# Side chains at the interface of a minibinder and an Actinobacillus LytTR-type protein

The surface covered by the binder was a patch of β-strands bordered by loops, on an HTH LytTR-type domain-containing protein from Actinobacillus. The strands presented mostly uncharged side chains and an exposed backbone edge, while the loops carried a mixture of polar, charged and nonpolar groups. The binder was a largely helical miniprotein of 92 residues. All structures and effects on binding described here were computed rather than measured.

Target sequence: MSGFVDLVLARSGNKITVSRTAILFIEESLSEHNFTLLHCVGGITHVVVGAYPDITEKFPKFFPTSRSNSDSNIRVSINDWNLSYIEKSGEKTLVYFTENGVNVPVTHSYEEISKYFHSLE

Starting binder sequence: GNEDLRAFLEITELFLGNLKGLKAEAEREHAEARKAGSKLTFRAYVRSFLLRQYEGEFSQIGGDSASTLVLERFISLVEQNVDAMVDKVLAA

The predicted pose of the binder on its target:
Amino acid sequence: MSGFVDLVLARSGNKITVSRTAILFIEESLSEHNFTLLHCVGGITHVVVGAYPDITEKFPKFFPTSRSNSDSNIRVSINDWNLSYIEKSGEKTLVYFTENGVNVPVTHSYEEISKYFHSLE
Amino acid sequence: GNEDLRAFLEITELFLGNLKGLKAEAEREHAEARKAGSKLTFRAYVRSFLLRQYEGEFSQIGGDSASTLVLERFISLVEQNVDAMVDKVLAA
Repeated sequence: MSGFVDLVLARSGNKITVSRTAILFIEESLSEHNFTLLHCVGGITHVVVGAYPDITEKFPKFFPTSRSNSDSNIRVSINDWNLSYIEKSGEKTLVYFTENGVNVPVTHSYEEISKYFHSLE
Repeated sequence: GNEDLRAFLEITELFLGNLKGLKAEAEREHAEARKAGSKLTFRAYVRSFLLRQYEGEFSQIGGDSASTLVLERFISLVEQNVDAMVDKVLAA
């Protein structure tokens, strides 16, 4: 499997080539079913052409979950490559990345996510 | 970050100038959703509708590639304030 993925930017139609290791997590677009968000190192988010299920097929090792801070059940897929730590905050699970200031609260329990990441060893 | 706040205020002003239009569109979409089996109340539907409208407007401003932190702050700001906009749409 190539370390790079070719995608198309949603509004310009310009082609981009993204390093798999540059992605922190992938997120479903609320406003457009056929677009997907790629949150990347360097503090930048790309909007790309493709529905969330179609895009996440390109990243089968990412951990699928949902945002716990949204009533819209927004799906996200976490890249363990850029994971810094996870935190149990009451009943919430917070996922922190190597990119400072980027984190996502998720619907899976701390124990579920911790078990999953240990299973990748 | 002032970019997230500026965008939020600009989009909110746009929506405040079109409350009846937003309500009518939400009513049409909710009616179709109910025909398709949705059990959401109109209030819950308007909230979801407005979240989508805010994100869509912000995407128009920010284009294809934007600061992750600005985007996250914008969404957080919308989530914190959208119930007030729901009230205004319902009252329109």

In the starting model, the binder's third helix lay against target L30 and S31 and reached target R11. The following loop and short strand ran along target T45 to V47, and the fourth helix began beside target G43. Each variant carried one substitution in the binder and was compared with the parent, meaning the best design up to that point.

## The end of helix 3 and the short strand

Carrying Q60->D, the binder was predicted to attach to the target about as firmly as the parent. Q60, near the end of helix 3, only grazed target R11, whereas aspartate formed a salt bridge with it. Charged groups must give up some water in order to pair, and that cost may have offset the attraction. The parent was retained.

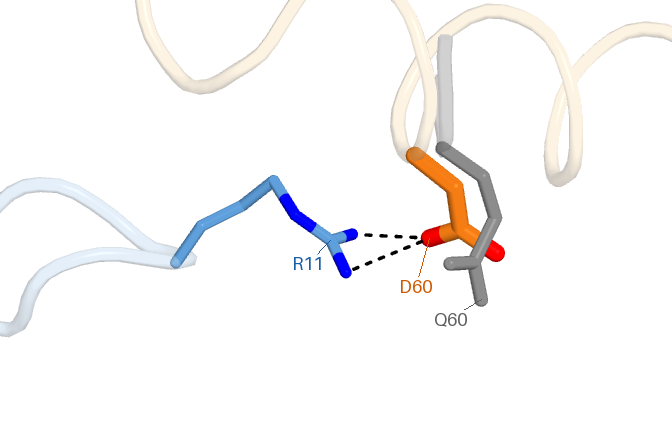
Q60->D beside target R11, with the old side chain in gray, the new one in orange and the target residue in blue. Each close-up shows one of several predicted models, with close polar atoms joined by dashes; some don't hold up in repeat predictions, and the text doesn't count them.

For A66->F, the computed result was a large gain in binding over the parent. Alanine in the binder's short strand had made only a backbone-to-backbone hydrogen bond with target T45. Phenylalanine preserved that bond and laid its ring against target T45 and V47. The gain probably came from burying nonpolar surface that a methyl group could not reach. This variant became the parent.

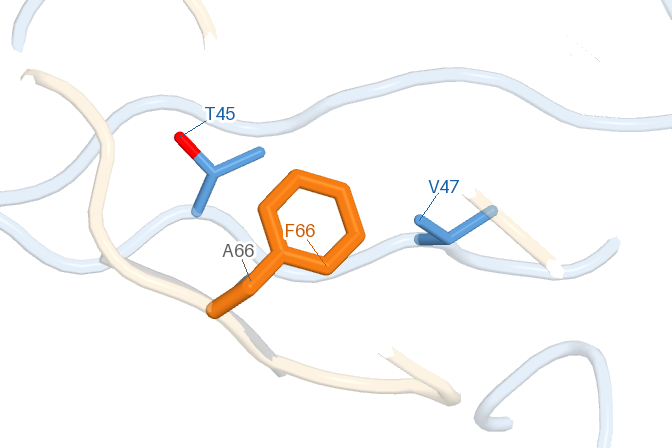
A66->F with target T45 and V47.

S59->F tightened the binder's predicted hold on the target relative to the new parent. Serine in helix 3 had formed a hydrogen bond with target R11. Phenylalanine gave this up and rested against target L37 and V47, while binder E55 gained a hydrogen bond to target S29. With F59 and F66 both touching target V47, a larger hydrophobic contact appeared to be worth more than the lost polar one. The substitution was carried forward alongside A66->F.

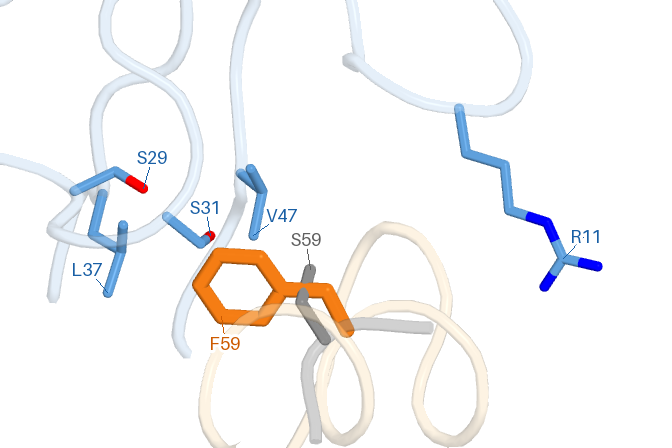
S59->F with target R11, S29, S31, L37 and V47.

The modelled interaction with the target was essentially unaffected by Q60->R. In this parent, Q60 had a hydrogen bond to target R11 through the backbone, and arginine instead lay against that residue. Since glutamine, aspartate and arginine had each served about equally, charge at position 60 seemed to matter little. Q60 was kept.

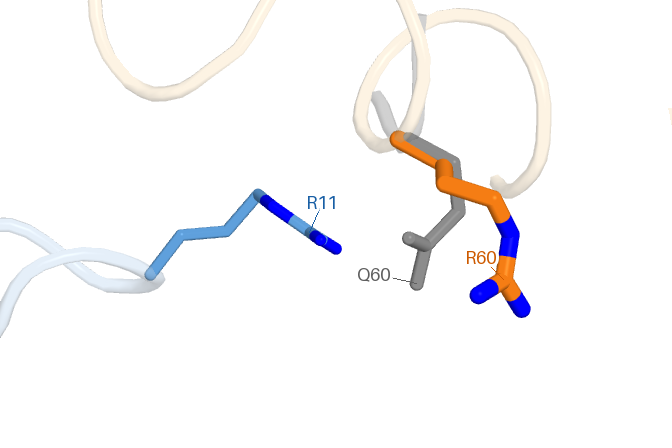
Q60->R with target R11.

## The helices facing the target's loops

With I75->R, the binder was expected to attach with much the same firmness as the parent. I75 in helix 4 had no consistent contact with the target. Arginine reached target E27 and formed a salt bridge, but it also came near the positive charge of target R67. Attraction and repulsion may have cancelled, and the substitution was not adopted.

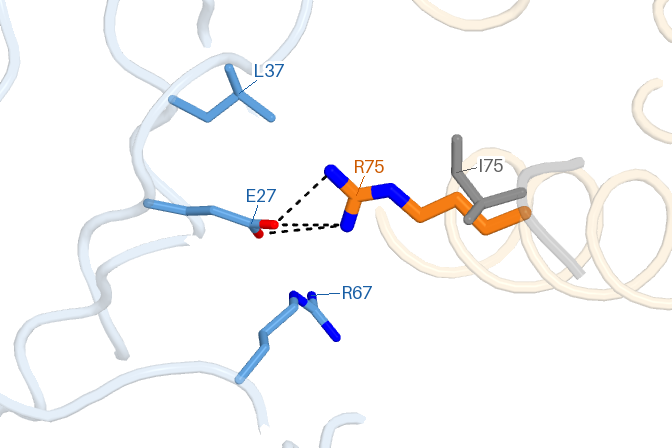
I75->R with target E27, L37 and R67.

When binding was computed for R52->H, the result was a loss relative to the parent. Both side chains at this helix 3 position leaned on target L30, so the contacts alone did not explain the difference. Histidine is shorter than arginine and mostly uncharged at neutral pH, and either property could have mattered. R52 stayed.

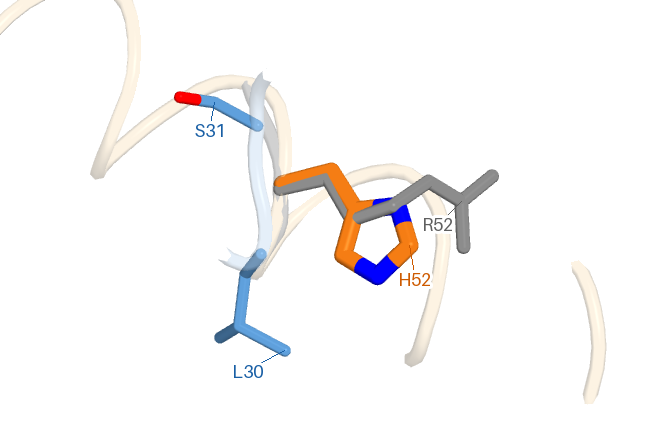
R52->H with target L30 and S31.

## The supporting helices and the strand

L14->A left the predicted hold on the target about as it was. Neither leucine nor alanine at this position in helix 1 made lasting contact with the target, which was consistent with the outcome. Shortening a leucine can still affect a protein's folding stability, a separate question from binding. The parent kept L14.

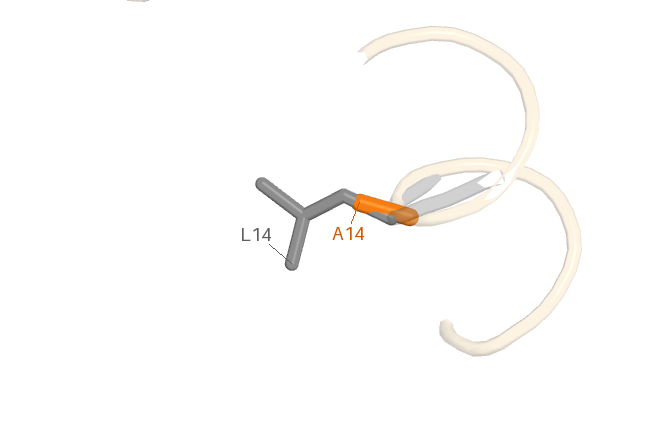
L14->A, with no target residue near enough to be drawn.

The interaction between the target and the D87->E variant was predicted to be practically unchanged. The substitution lengthened a helix 4 side chain by a methylene group and preserved its charge, and neither residue engaged the target. Elsewhere, binder T68 settled against target G43 without evident benefit. D87 was retained.

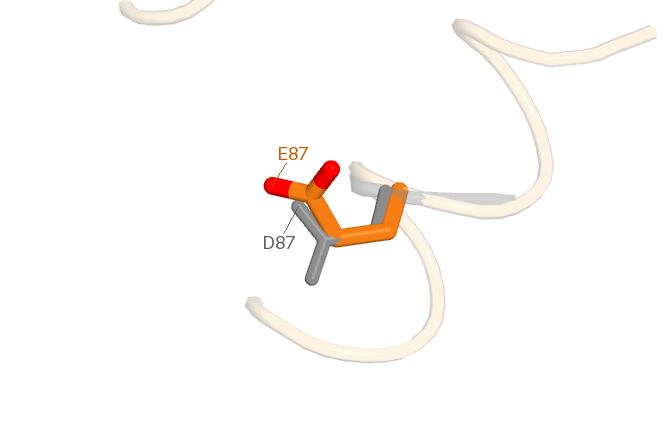
D87->E, with no target residue close enough to appear.

Carrying F66->Q, the binder was predicted to attach less firmly than the parent. Glutamine maintained the strand's backbone hydrogen bond with target T45 but lost the ring's packing against target T45 and V47. Alanine, glutamine and phenylalanine all supported the same backbone pairing, so the advantage of phenylalanine most likely lay in its broad nonpolar face. F66 remained.

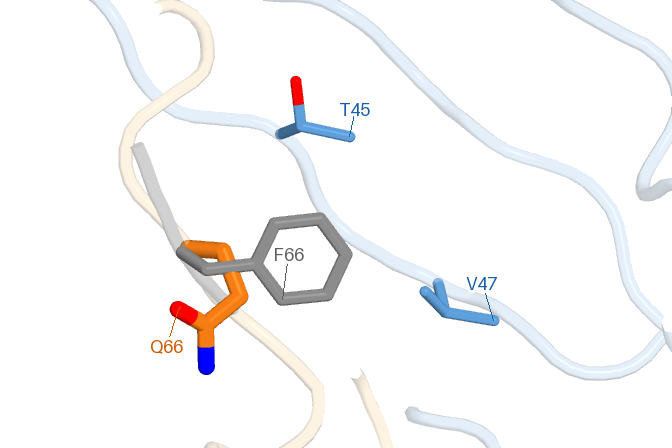
F66->Q with target T45 and V47.

Computed binding for M85->L was on a par with that of the parent. One hydrophobic side chain replaced another of similar size, late in helix 4, and neither was in steady contact with the target. The substitution was not carried forward.

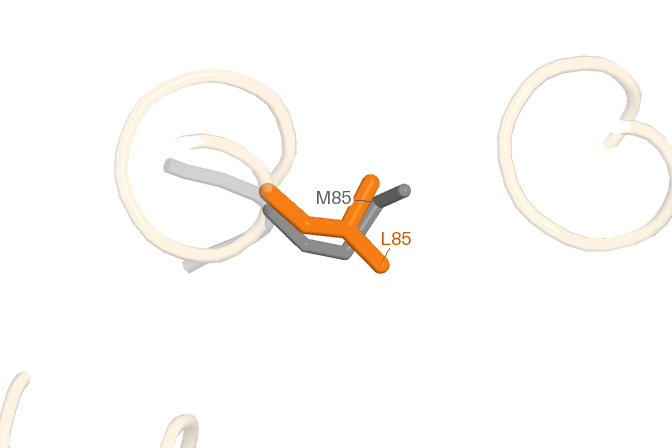
M85->L, with no target residue within drawing range.

## Helix 3 and the loop that follows it

R52->D left the binder's modelled hold far looser than the parent's. Aspartate still touched target L30, as arginine had, but the binder shifted its position on the target. The order at this site, arginine above histidine above aspartate, followed both decreasing length and increasingly negative charge. Target L30 lay between glutamates in the sequence, which made an electrostatic cause plausible, although no specific contact established it. R52 was again kept.

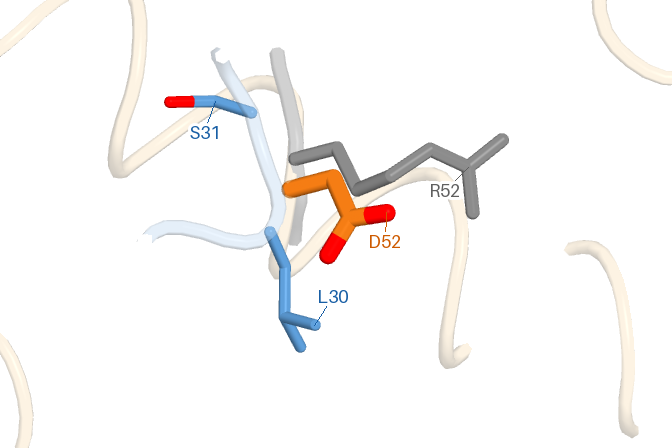
R52->D with target L30 and S31.

The predicted interaction with the target suffered in the D64->N variant. In the binder's loop, D64 nestled against target L9 and R11, paired its backbone with target V47, and formed hydrogen bonds to the backbone of target A10, R11 and S12 and to the S12 side chain. Asparagine preserved all of these except the bond to A10. A carboxylate accepts hydrogen bonds at both oxygens, so it probably suited this run of backbone NH groups better than an uncharged amide did. The parent was unchanged.

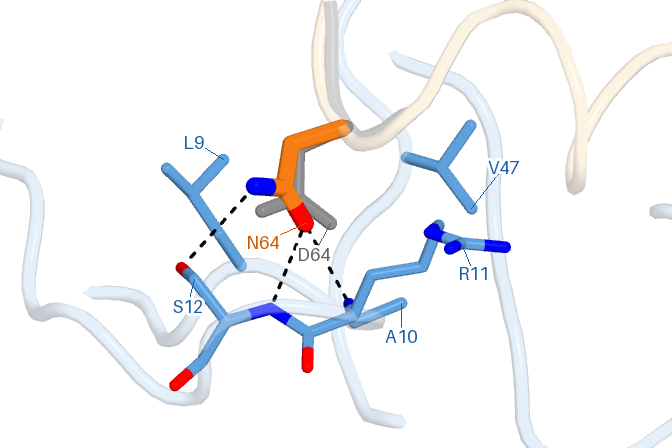
D64->N with target L9, A10, R11, S12 and V47.

## The middle of helix 4

Bearing E79->S, the binder was expected to attach about as firmly as the parent. E79 only brushed target N69, and the much shorter serine had no regular contact with the target. Neither that slight touch nor the negative charge appeared to contribute much. The parent was retained.

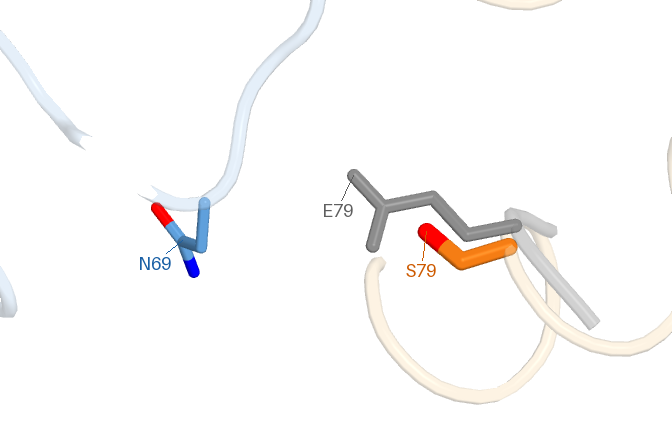
E79->S with target N69.

For E79->N, the binding prediction was roughly level with the parent. Asparagine also lost the glancing contact with target N69. Its amide could in principle donate or accept hydrogen bonds, but it found no steady partner on the target, and it was not adopted.

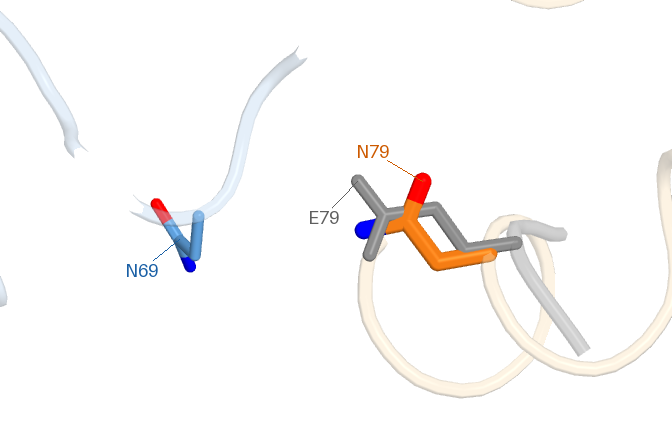
E79->N with target N69.

E79->D left the computed hold on the target much as before. Aspartate kept the charge of glutamate on a shorter side chain and no longer reached target N69. Taken together, the substitutions at this position suggested a peripheral site that tolerated polar residues of differing length and charge. E79 stayed.

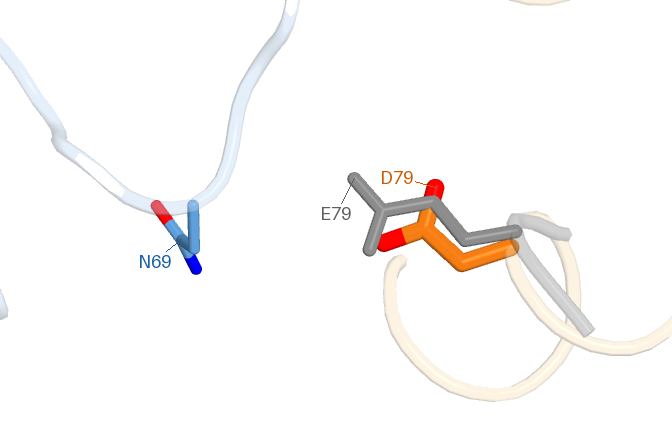
E79->D with target N69.

## Helix 3 at the target's S29 to S31 loop

The interaction between the target and the E55->L variant was predicted to suffer greatly. E55 lay against target L30 and S31, with hydrogen bonds to their backbone and to the side chains of target S29 and S31. Leucine retained only the packing against L30. The contacts of binder F59 with target V47 and of binder S65 with target I44 also disappeared. The glutamate therefore seemed both to satisfy the loop's polar groups and to help seat other parts of the interface, and it was kept.

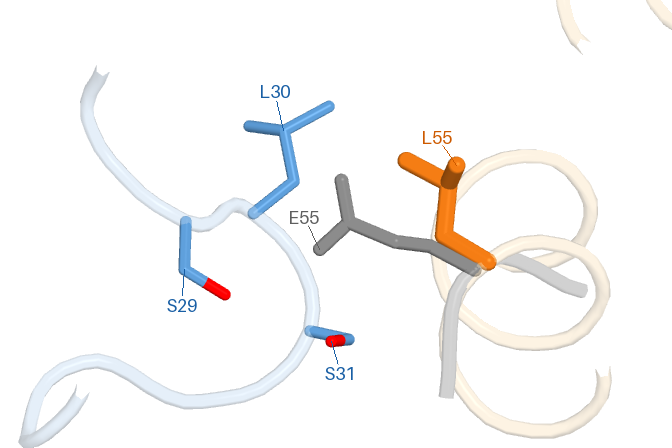
E55->L with target S29, L30 and S31.

## The strand and the start of helix 4

Carrying S65->Y, the binder attached less firmly than the parent in the prediction. Serine in the short strand touched target I44 and formed a hydrogen bond with target H46. Tyrosine spread across target L9, I44 and H46 but lacked that bond. Nearby, binder D64 gained packing against target S12, while the hydrogen bonds from binder D64 and T68 to the backbone of target A10 and I44, respectively, were lost. The bulky ring apparently added contact at the expense of its neighbors' geometry. S65 was retained.

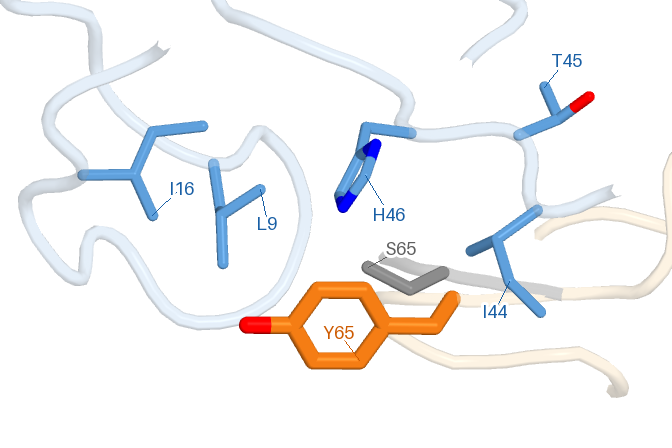
S65->Y with target L9, I16, I44, T45 and H46.

Modelled binding for T68->N showed a loss relative to the parent. At the start of helix 4, T68 formed hydrogen bonds with the backbone of target G43, I44 and T45 and with the T45 side chain, and it rested against target V102. Asparagine kept the backbone pairing with G43 and packed against that residue, but lost the rest. Threonine holds a hydroxyl and a methyl group close to the main chain, an arrangement that probably fitted this site better than a longer amide. T68 remained.

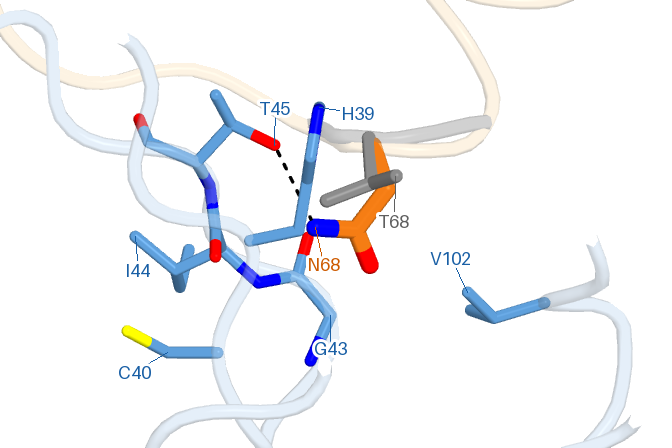
T68->N with target H39, C40, G43, I44, T45 and V102.

L71->V made the predicted hold on the target far looser. In the parent, this helix 4 leucine made only light contact with target L37 and H39, and valine made no persistent contact at all. So small a change in contacts did not account for so large a loss. Valine is shorter and less favorable in a helix, and it may have left a gap or disturbed the local structure. The substitution was not carried forward.

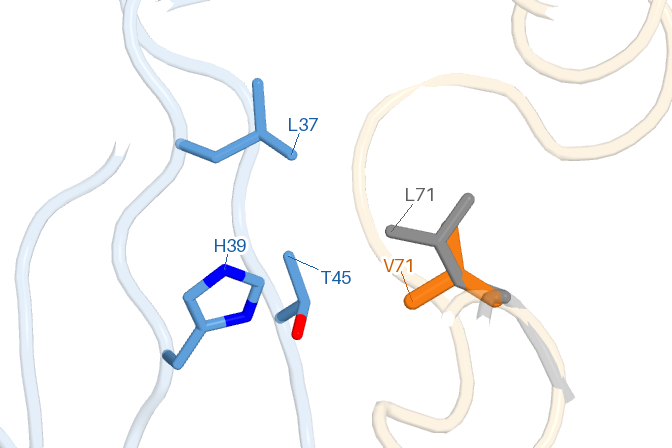
L71->V with target L37, H39 and T45.

## The interface as a whole

The best design combined S59->F/A66->F. It was predicted to bind far better than the starting design, and its interface was modelled with confidence.

Final binder sequence: GNEDLRAFLEITELFLGNLKGLKAEAEREHAEARKAGSKLTFRAYVRSFLLRQYEGEFFQIGGDSFSTLVLERFISLVEQNVDAMVDKVLAA

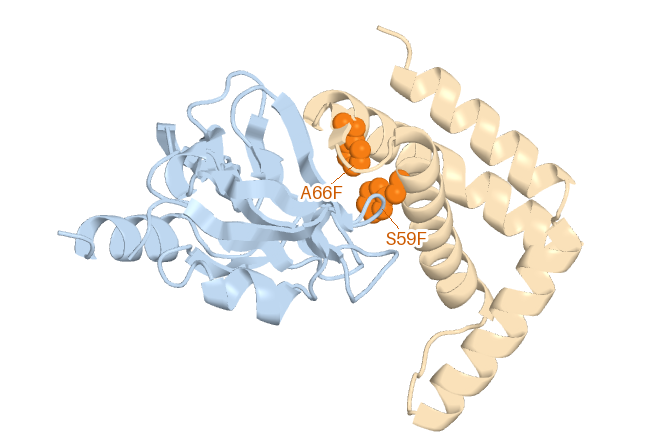
The final complex, with the target in pale blue, the binder in pale orange and the side chains introduced by S59->F/A66->F as orange spheres.

The predictions favored a binder that covered the target's strands with large nonpolar side chains and met the surrounding backbone and loops with closely fitted polar ones. Phenylalanines at binder positions 59 and 66 covered target L37, T45 and V47. Around them, the preferred binder residues were glutamate at 55 for the target's S29 to S31 loop, aspartate at 64 for its A10 to S12 loop, a small serine at 65 beside target H46, and threonine at 68 for target G43 to T45. Arginine at 52 and leucine at 71 were also favored, for reasons less evident from their contacts.

The changes most to be avoided, by these predictions, were an acidic residue at binder position 52, a nonpolar one at 55 and a shorter, β-branched one at 71. Histidine at 52, a bulky ring at 65 and amides at 64, 66 or 68 were also unfavorable. New salt bridges from positions 60 and 75 brought no clear predicted gain, and positions 14, 79, 85 and 87 tolerated the substitutions tried. On this surface, the models favored added bulk where it covered the nonpolar patch around target V47 and left the hydrogen bonds of binder E55, D64, S65 and T68 in place.